The target was a bacterial alpha-amylase, possibly a single domain of it, with this sequence: MSGLSLRATDLLRTQVGKLPAEAREEARKVLDLESRIAYILRSFLARRINTTRIRVHGDYHLGQVLYTGHDFVIIDFEGEPTRTLYERRLKRLAMRDVAGMLRSFSYASQAALRSQEAAKLPGLQAWARFWVDSVSAVFLKSYLATAGNASWVPQNQDDLELQLTTMLLEKALYELRYELNLRPDWVRIPLRGILDLVVPA

The starting binder was a nanobody, numbered here sequentially along its chain: QVQLVESGGGLVRTGGSLRLSCAASGSLFFYYAPKWYRQAPGLQREWIATIAGDGRVEYASSVEGRFTGSRENEETVYLYLNNLEPEDTAVYYCEVTGRWFGKSYWGQGTQVTVSS

Here is the predicted structure of the unmutated complex.
């Protein structure tokens, strides 16, 4: 985990000058917070959170469904005919998969905004943030209601907070490296994801 | 386990100053914008300041201009109390709230007594 953080921020440092002005400012904030990123990852290791490894079931995430559409698609986790299959899959998610799903909500919201007019973007960013927070809260509530007693889910709420934060940060750092190498126009998504985790509003 | 410990309280004369500190163990929560509260005898707990993750500090109007919050590092924040008055006499607490599940963590508090 600390190696992942070092590699991601080192790559960002070498490329920050080539980024658009808005992404550049967010990149510098992330670089200024490198010690906090390292602190979070170190805290996870020091806690020695006991997690049972289970096989991750594929790349199920919201982004694959929403990437092919032009509008937001909200997954209804309640009351639908497919709820039983959804609940069965939810029971088997490792916390790493939960983090992946939450990150996919962030990607879905920002992908939807890329087609919008620039004049509308400030208001739409606030709505996107609200939507991501809302669906994430619903998803987490559903996950814990369904799988909260599983052996791989920390029973101590402090450990659960740390594990989830760490998995999200690890995923966002992975996304940052990926986007820096392959899709520089998308780097603001993982940059904002990291900032939201380490500089909460 | 997250544990918060306040320190730095004591007896001080009107017009005096104190520095309070809040130290966290298990300290993931310091980037969750730790807050300072106080509780005077017989009164409800009062929010005083929030130290945001970026170091920006918001203050209650009752203490703005006299109190200054700051972040020392990922484990410690301070509250500087200046121009203290007898009505500032209270137990001072720090608090953090979890990012995802809303659990609040409180220290045991540190007593500040301002004498005439």
């Amino acid at each position: 985990m600390s190696g992942l953080s070092l590699r991601a921020t080192d790559l960002l440092r070498t490329q920050v000058g080539k980024l658009p002005a808005e992404a550049r400012e967010e990149a510098r904030k992330v670089l200024d917070l490198e010690s906090r990123i390292a602190y979070i990852l170190r805290s996870f290791l020091a806690r020695r959170i006991n997690t049972t490894r289970i096989r991750v079931h594929g790349d199920y995430h919201l982004g694959q469904v929403l990437y092919t559409g032009h509008d937001f698609v909200i997954i209804d986790f309640e009351g639908e005919p497919t709820r039983t299959l959804y609940e069965r899959r939810l029971k088997r998610l490792a916390m790493r998969d939960v983090a992946g799903m939450l990150r996919s909500f962030s990607y879905a919201s920002q992908a939807a905004l890329r087609s919008q007019e620039a004049a509308k973007l400030p208001g739409l960013q606030a709505w996107a943030r609200f939507w991501v927070d809302s669906v994430s809260a619903v998803f987490l509530k559903s996950y814990l209601a369904t799988a909260g007693n599983a052996s791989w889910v920390p029973q101590n709420q402090d450990d659960l907070e740390l594990q989830l934060t760490t998995m999200l940060l690890e995923k966002a750092l992975y996304e940052l490296r990926y986007e820096l190498n392959l899709r520089p126009d998308w780097v603001r998504i993982p940059l904002r994801g990291i900032l939201d985790l380490v500089v909460p509003a | 386990q997250v544990q918060l410990v306040e320190s730095g309280g004591g007896l001080v004369r009107t017009g005096g100053s104190l520095r309070l500190s809040c130290a966290a163990s298990g300290s993931l929560f310091f980037y969750y914008a730790p807050k300072w509260y106080r509780q005077a005898p017989g009164l409800q707990r009062e929010w005083i300041a929030t130290i945001a993750g970026d170091g920006r500090v918001e203050y209650a109007s009752s203490v703005e201009g006299r109190f200054t919050g700051s972040r020392e590092n990922e484990e410690t924040v301070y509250l500087y109390l200046n121009n203290l008055e007898p009505e500032d006499t209270a137990v001072y607490y720090c608090e953090v709230t979890g990012r995802w599940f809303g659990k609040s963590y409180w220290g045991q508090g540190t007593q500040v007594t301002v004498s005439s």

Every structure described, and every gain, loss or lack of change in binding, was a computational estimate rather than a measurement.

## Variant 1: G53Q

G53Q placed a glutamine in the binder's CDR2, where Gly53 had made a backbone hydrogen bond to target Arg36. The substitution was predicted to make the nanobody bind worse, and the starting design remained the parent sequence. Gln53 rested against target Pro200, but the hydrogen bond was gone and binder Asp54 no longer touched target Val199. Making room for a side chain probably displaced the loop.

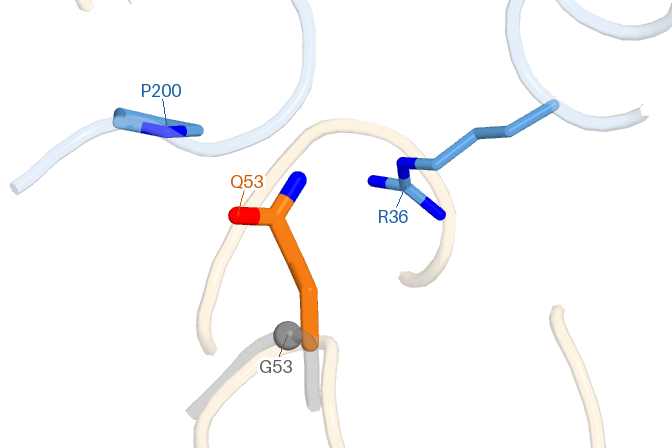
G53Q near target Arg36 and Pro200, with the earlier binder laid onto the new pose, the old side chain in gray, the new one in orange and target residues in blue. These views use one predicted model apiece and draw its polar contacts as dashes; some don't hold up in repeat predictions, and the text doesn't count them.

## Variant 2: Y31H

Y31H put a smaller ring in place of CDR1 Tyr31, which lay against target Ile40. In the model, this form performed on a par with the parent sequence, and it was not carried forward. His31 leaned on target Thr165 instead, apparently trading one contact for another of similar worth.

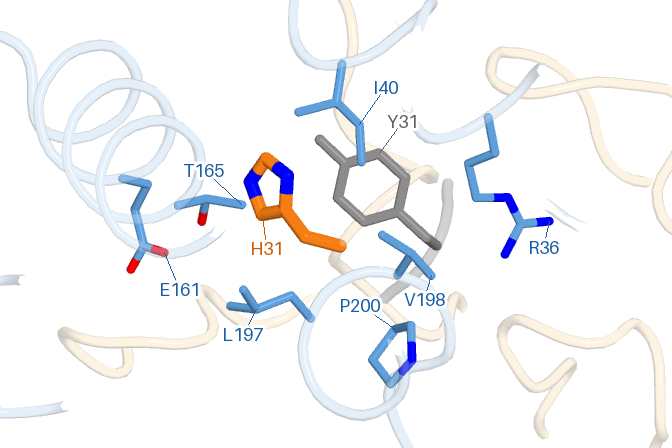
Y31H among target residues including Ile40, Glu161 and Thr165.

## Variant 3: G98S

G98S added a small polar side chain to CDR3 at Gly98, which only grazed target Glu161. Predicted binding went down, and the glycine was kept. Ser98 made no more of that contact, while binder Phe101 lost both its backbone hydrogen bond to target Glu161 and its contact with target Leu164. The glycine may have allowed a loop shape that seated Phe101 well.

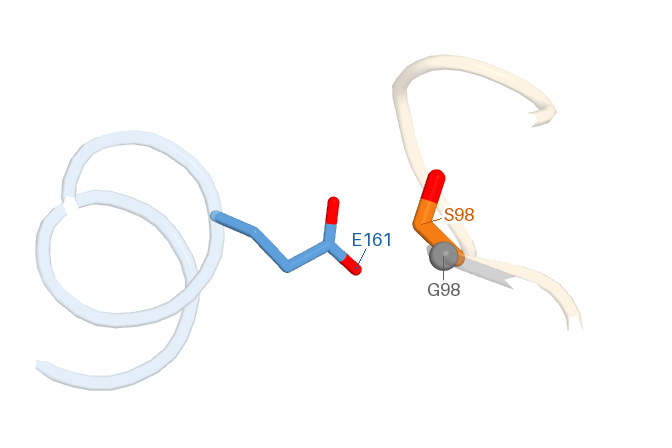
G98S beside target Glu161.

## Variant 4: F101R

F101R replaced CDR3 Phe101, which nestled against target Leu144, Leu160, Glu161 and Leu164 and made a backbone hydrogen bond to that glutamate. With this substitution, the hold on the target was expected to weaken, so the parent sequence stood.

Arg101 still reached target Leu144 and Leu160, touched Gln157 and hydrogen-bonded to the target backbone at Pro154 and Gln155, but it gave up Glu161 and Leu164. Elsewhere, binder Tyr32 and Tyr105 gained packing against target Glu161 and Gln157, respectively. These additions seemingly could not repay the exchange of an aromatic ring for a charged group among leucines.

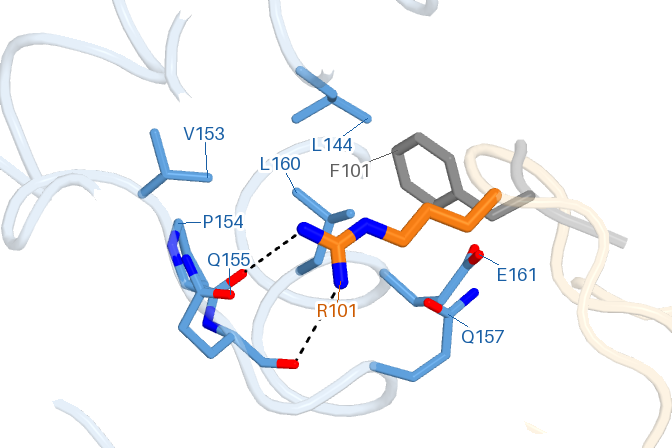
F101R with target residues including Leu144, Pro154, Gln155, Leu160 and Glu161.

## Variant 5: R99S

R99S shortened CDR3 Arg99, whose backbone was hydrogen-bonded to target Glu161. The modelled binder gripped the target less well, and the arginine stayed. Ser99 preserved the same bond, so the contacts did not explain the decline.

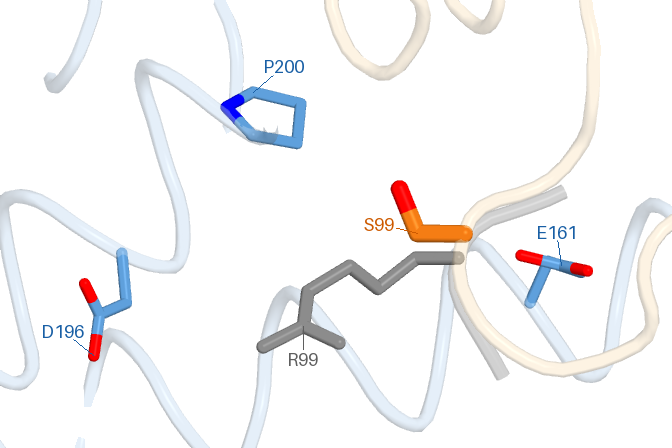
R99S with target Glu161, Asp196 and Pro200.

## Variant 6: Y31D

Y31D introduced an acid into CDR1 in place of the tyrosine that touched target Ile40. The nanobody was predicted to bind worse, and the substitution was dropped. Asp31 lay against target Thr165 and hydrogen-bonded to it, but also came close to the negative charge of target Glu161. Binder Leu28 gained contact with target Tyr39 and Ser43, and binder Phe30 with target Leu162. Since histidine had also shifted to that threonine without a penalty, charge repulsion was a likelier cause than loss of the tyrosine itself.

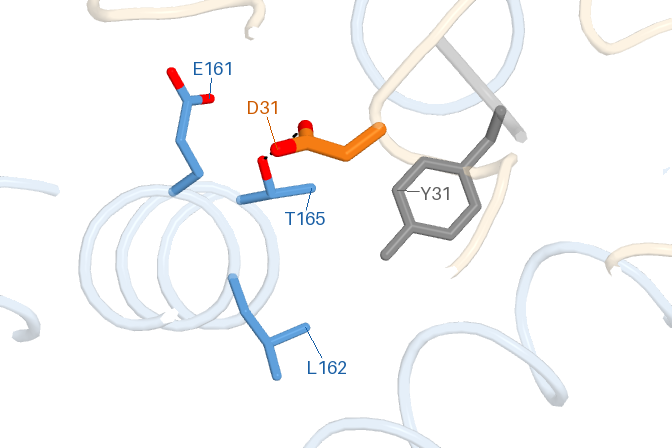
Y31D near target Glu161, Leu162 and Thr165, with the earlier binder laid onto the new pose.

## Variant 7: W100K

W100K exchanged CDR3 Trp100 for lysine. The tryptophan had pressed against target Glu161, Leu164 and Leu168, with a hydrogen bond to target Thr165 and another from its backbone to the glutamate. This form performed far worse than the parent sequence in the prediction and was discarded. No reliable bound arrangement emerged, so the lysine's contacts could not be described. A slender, charged side chain was presumably a poor replacement for a broad ring on a largely nonpolar surface.

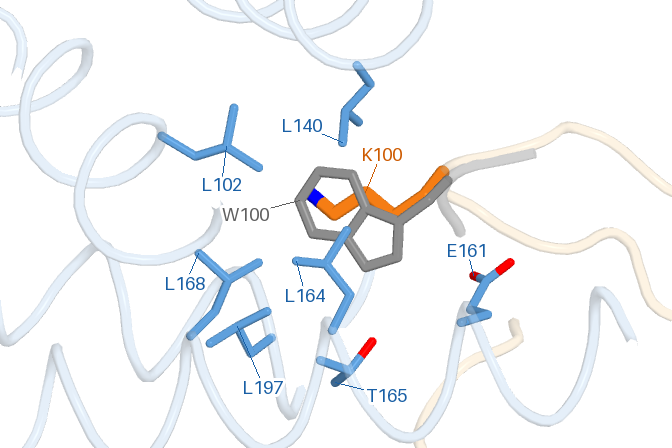
W100K with target residues including Glu161, Leu164, Thr165 and Leu168.

## Variant 8: G26S

G26S altered CDR1 at Gly26, which had only brushed target Arg47. Computed binding went up, and this variant became the parent sequence. Ser26 had no consistent partner on the target, although binder Trp100, in a different loop, gained contact with target Leu102. The benefit was probably indirect. Serine permits fewer backbone conformations than glycine and may have steadied CDR1, but the contacts did not establish this.

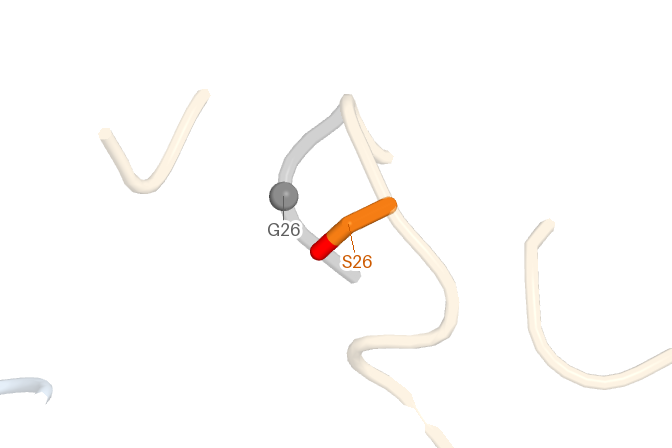
G26S, with the earlier binder laid onto the new pose and no target residue close enough to be drawn.

## Variant 9: G102E

G102E, made in the parent sequence now carrying Ser26, replaced a CDR3 glycine in marginal contact with target Glu161. Association with the target was predicted to weaken, and Gly102 was retained. Glu102 found no lasting contact, and binder Trp100 lost touch with target Leu102. The substitution may have distorted the loop or brought an unwelcome negative charge toward an acidic part of the target.

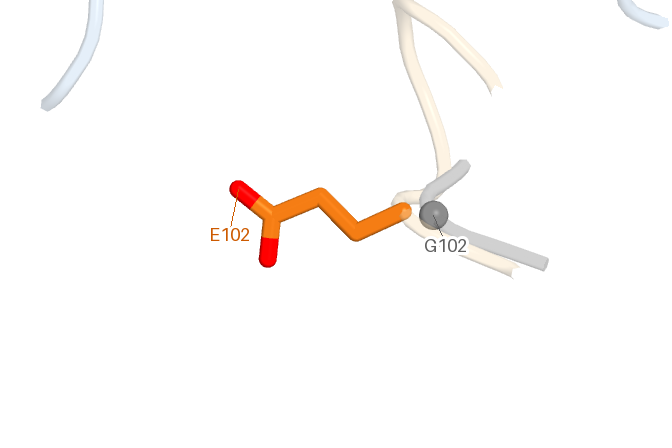
G102E, with no target residue near enough to be shown.

## Variant 10: G53D

G53D put aspartate at CDR2 Gly53, which in the current parent sequence shared a backbone-to-backbone hydrogen bond with target Pro200. The binder was predicted to grip the target far worse, and the variant was set aside. Its position on the target was too uncertain to assign contacts. Together with the glutamine result, this suggested that the site had little tolerance for a side chain, charged or not.

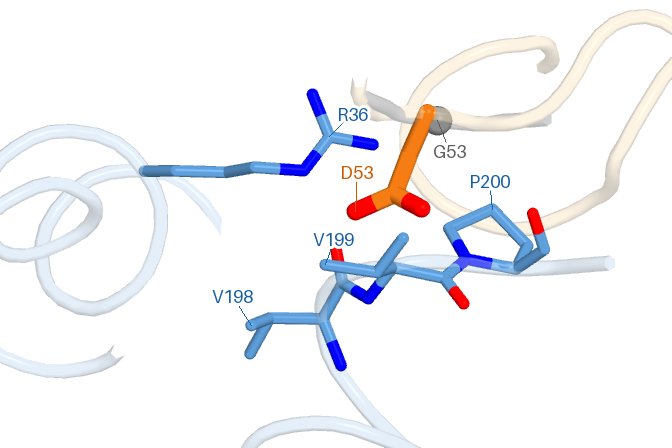
G53D laid onto the earlier design's pose, with target Arg36, Val198, Val199 and Pro200.

## Variant 11: G53F

G53F placed an aromatic ring on the same binder glycine, the backbone partner of target Pro200. The substitution made the modelled nanobody bind far worse, and the parent sequence was unchanged. Phe53 lay against target Arg36, Val198, Val199 and Pro200, yet the backbone hydrogen bond disappeared. Binder Ala33 also parted from target Ala201, and binder Trp100 from target Leu102. Polar, acidic and aromatic replacements had now all fared worse, probably because glycine allowed a close backbone approach that they could not.

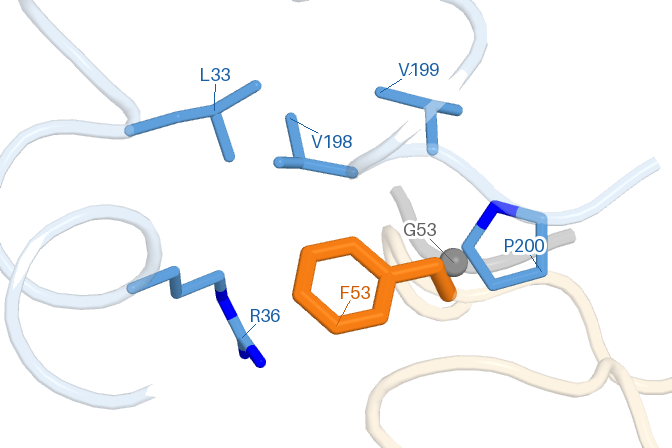
G53F with target Leu33, Arg36, Val198, Val199 and Pro200.

## Variant 12: S27E

S27E lengthened CDR1 Ser27, which touched target Tyr39 and hydrogen-bonded to it. This form was predicted to outperform the parent sequence and took its place, carrying both Ser26 and Glu27.

Glu27 gave up the hydrogen bond but lay along both Tyr39 and Ile40 of the target. Binder Phe30 left target Tyr39 and lost its backbone bond to target Arg36, settling against target Ile37 and Val198. Binder Tyr31 moved from target Leu162 to Thr165. Glu27 formed no salt bridge, so the gain plausibly came from its longer reach and the accompanying nonpolar contacts of Phe30.

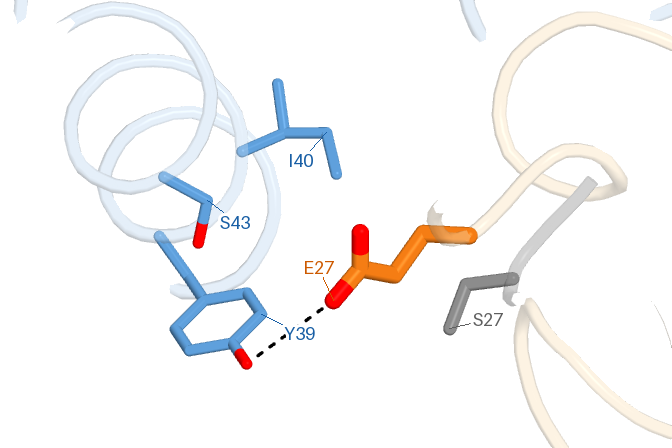
S27E beside target Tyr39, Ile40 and Ser43.

## Variant 13: S26G

S26G restored the original CDR1 glycine while keeping Glu27, removing a serine with no stable target contact. Binding was computed to fall, so Ser26 stayed. Gly26 likewise had no steady partner, but binder Glu27 lost target Ile40, and binder Phe30 returned from target Ile37 and Val198 to Tyr39. Binder Tyr31 regained target Leu162, and binder Arg71 came near the like charge of target Arg36. The serine thus appeared to support the new arrangement of CDR1 without engaging the target itself.

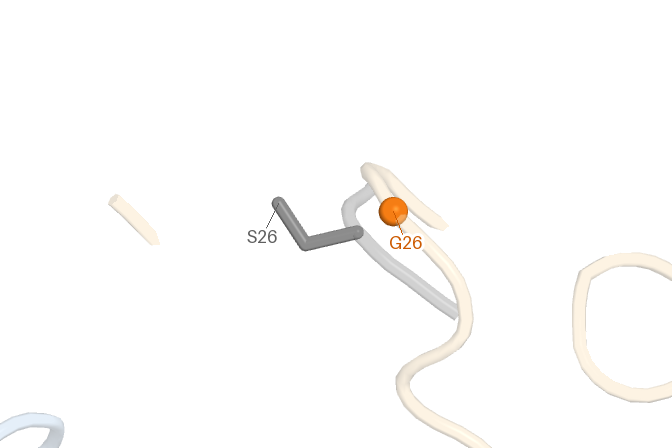
S26G, with the earlier binder laid onto the new pose and no target residue within drawing distance.

## Variant 14: S26E

S26E replaced the same noncontacting serine with glutamate, next to binder Glu27. Contact with the target was expected to weaken, and the serine was again kept. Glu26 did not engage the target consistently. Once more, Glu27 lost target Ile40 and binder Phe30 lost target Ile37 and Val198. That phenylalanine recovered its earlier contacts with target Arg36 and Tyr39, while binder Tyr31 hydrogen-bonded to target Ser43. Merely having a side chain at position 26 was evidently not enough, and a small, uncharged one may have suited the loop better.

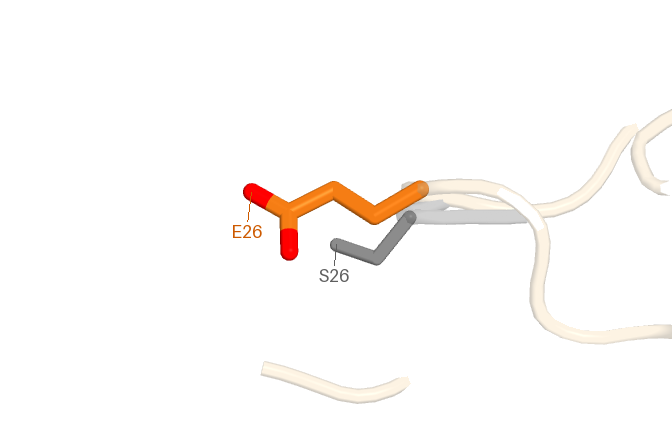
S26E, with the earlier binder laid onto the new pose and no target residue close enough to appear.

## Variant 15: F101L

F101L substituted leucine for CDR3 Phe101, which in this parent sequence touched target Leu144, Gln157, Leu160 and Glu161. The predicted grip on the target loosened, and the phenylalanine was retained. Leu101 kept target Gln157 and Leu160 and made a backbone hydrogen bond to Glu161, but no longer packed against that glutamate or Leu144. CDR1 also slipped back toward its earlier contacts, with Glu27 leaving target Ile40 and Phe30 leaving target Ile37 and Val198. Taken with the arginine result, this suggested that the site favored the size and flat shape of the ring as well as its nonpolar character.

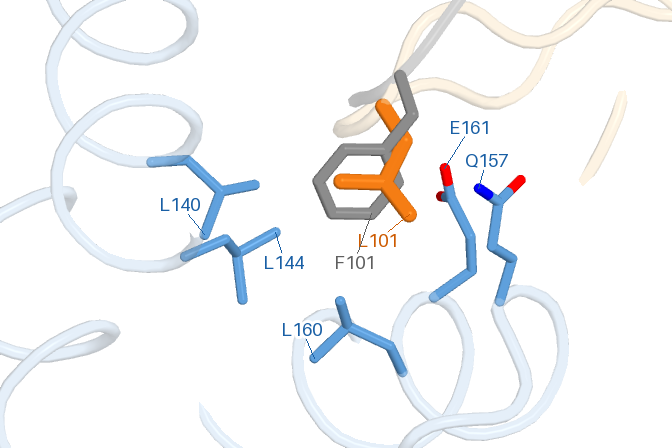
F101L with target Leu140, Leu144, Gln157, Leu160 and Glu161.

## Variant 16: W100L

W100L reduced the bulk of CDR3 Trp100, which now covered target Leu140, Glu161, Leu164 and Leu168 and was still hydrogen-bonded to Glu161 and Thr165. In the model, this form performed worse than the parent sequence, and it was not adopted. Leu100 kept the backbone bond and the packing against target Glu161 and Leu164, but lost Leu140, Leu168 and the bond to Thr165. Elsewhere, binder Leu28 gained target Leu162, and binder Arg71 approached the similarly charged target Arg36. Leucine probably preserved part of the tryptophan's nonpolar role, which would explain why it cost less than lysine had.

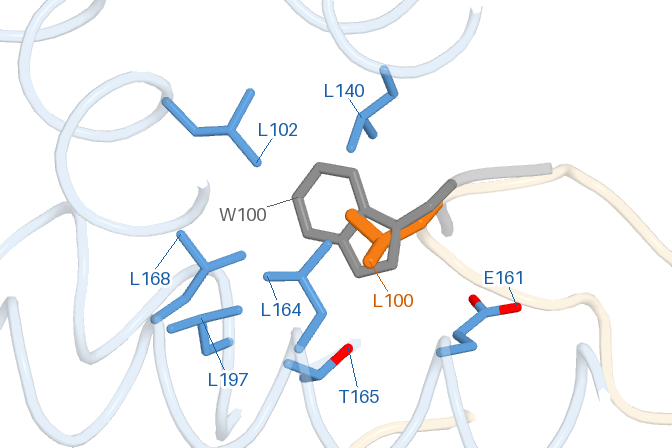
W100L with target residues including Leu140, Glu161, Leu164, Thr165 and Leu168.

## The resulting design

The best design carried G26S+S27E. It was predicted to bind better than the starting nanobody, with moderate confidence in the modelled interface.

Its sequence was: QVQLVESGGGLVRTGGSLRLSCAASSELFFYYAPKWYRQAPGLQREWIATIAGDGRVEYASSVEGRFTGSRENEETVYLYLNNLEPEDTAVYYCEVTGRWFGKSYWGQGTQVTVSS

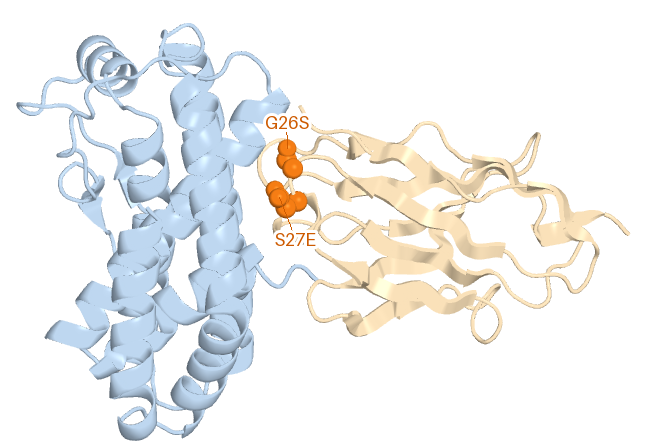
The whole final complex, with the target in pale blue, the binder in pale orange and the side chains introduced by G26S+S27E as orange spheres.

## What the predictions favored

The predictions favored large aromatic side chains at binder positions 100 and 101, spread over the target's leucines at 140, 144, 160, 164 and 168. Polar contacts bordered this patch. Target Glu161 was hydrogen-bonded to binder Tyr32 and the backbone of Arg99 and Trp100, while target Asp158 engaged binder Val2, Lys103 and Tyr105. Arginine was preferred to serine at position 99, and in the final design it also reached target Leu197 and the backbone of Asp196.

In CDR1, the favored pairing was a small serine at position 26 and a longer glutamate at 27, which went with binder Phe30 resting on target Ile37 and Val198. Position 31 accepted tyrosine or histidine in the starting design. In CDR2, glycine was favored at 53, where the binder's backbone met that of target Pro200.

The changes to avoid, on these predictions, were charged or smaller residues at binder positions 100 and 101, an acid at 26 or at 31 near target Glu161, and side chains on the glycines at 53, 98 and 102. New contacts at a substituted position were generally no help when they came at the cost of the aromatic packing of CDR3 or the close backbone fit of CDR2.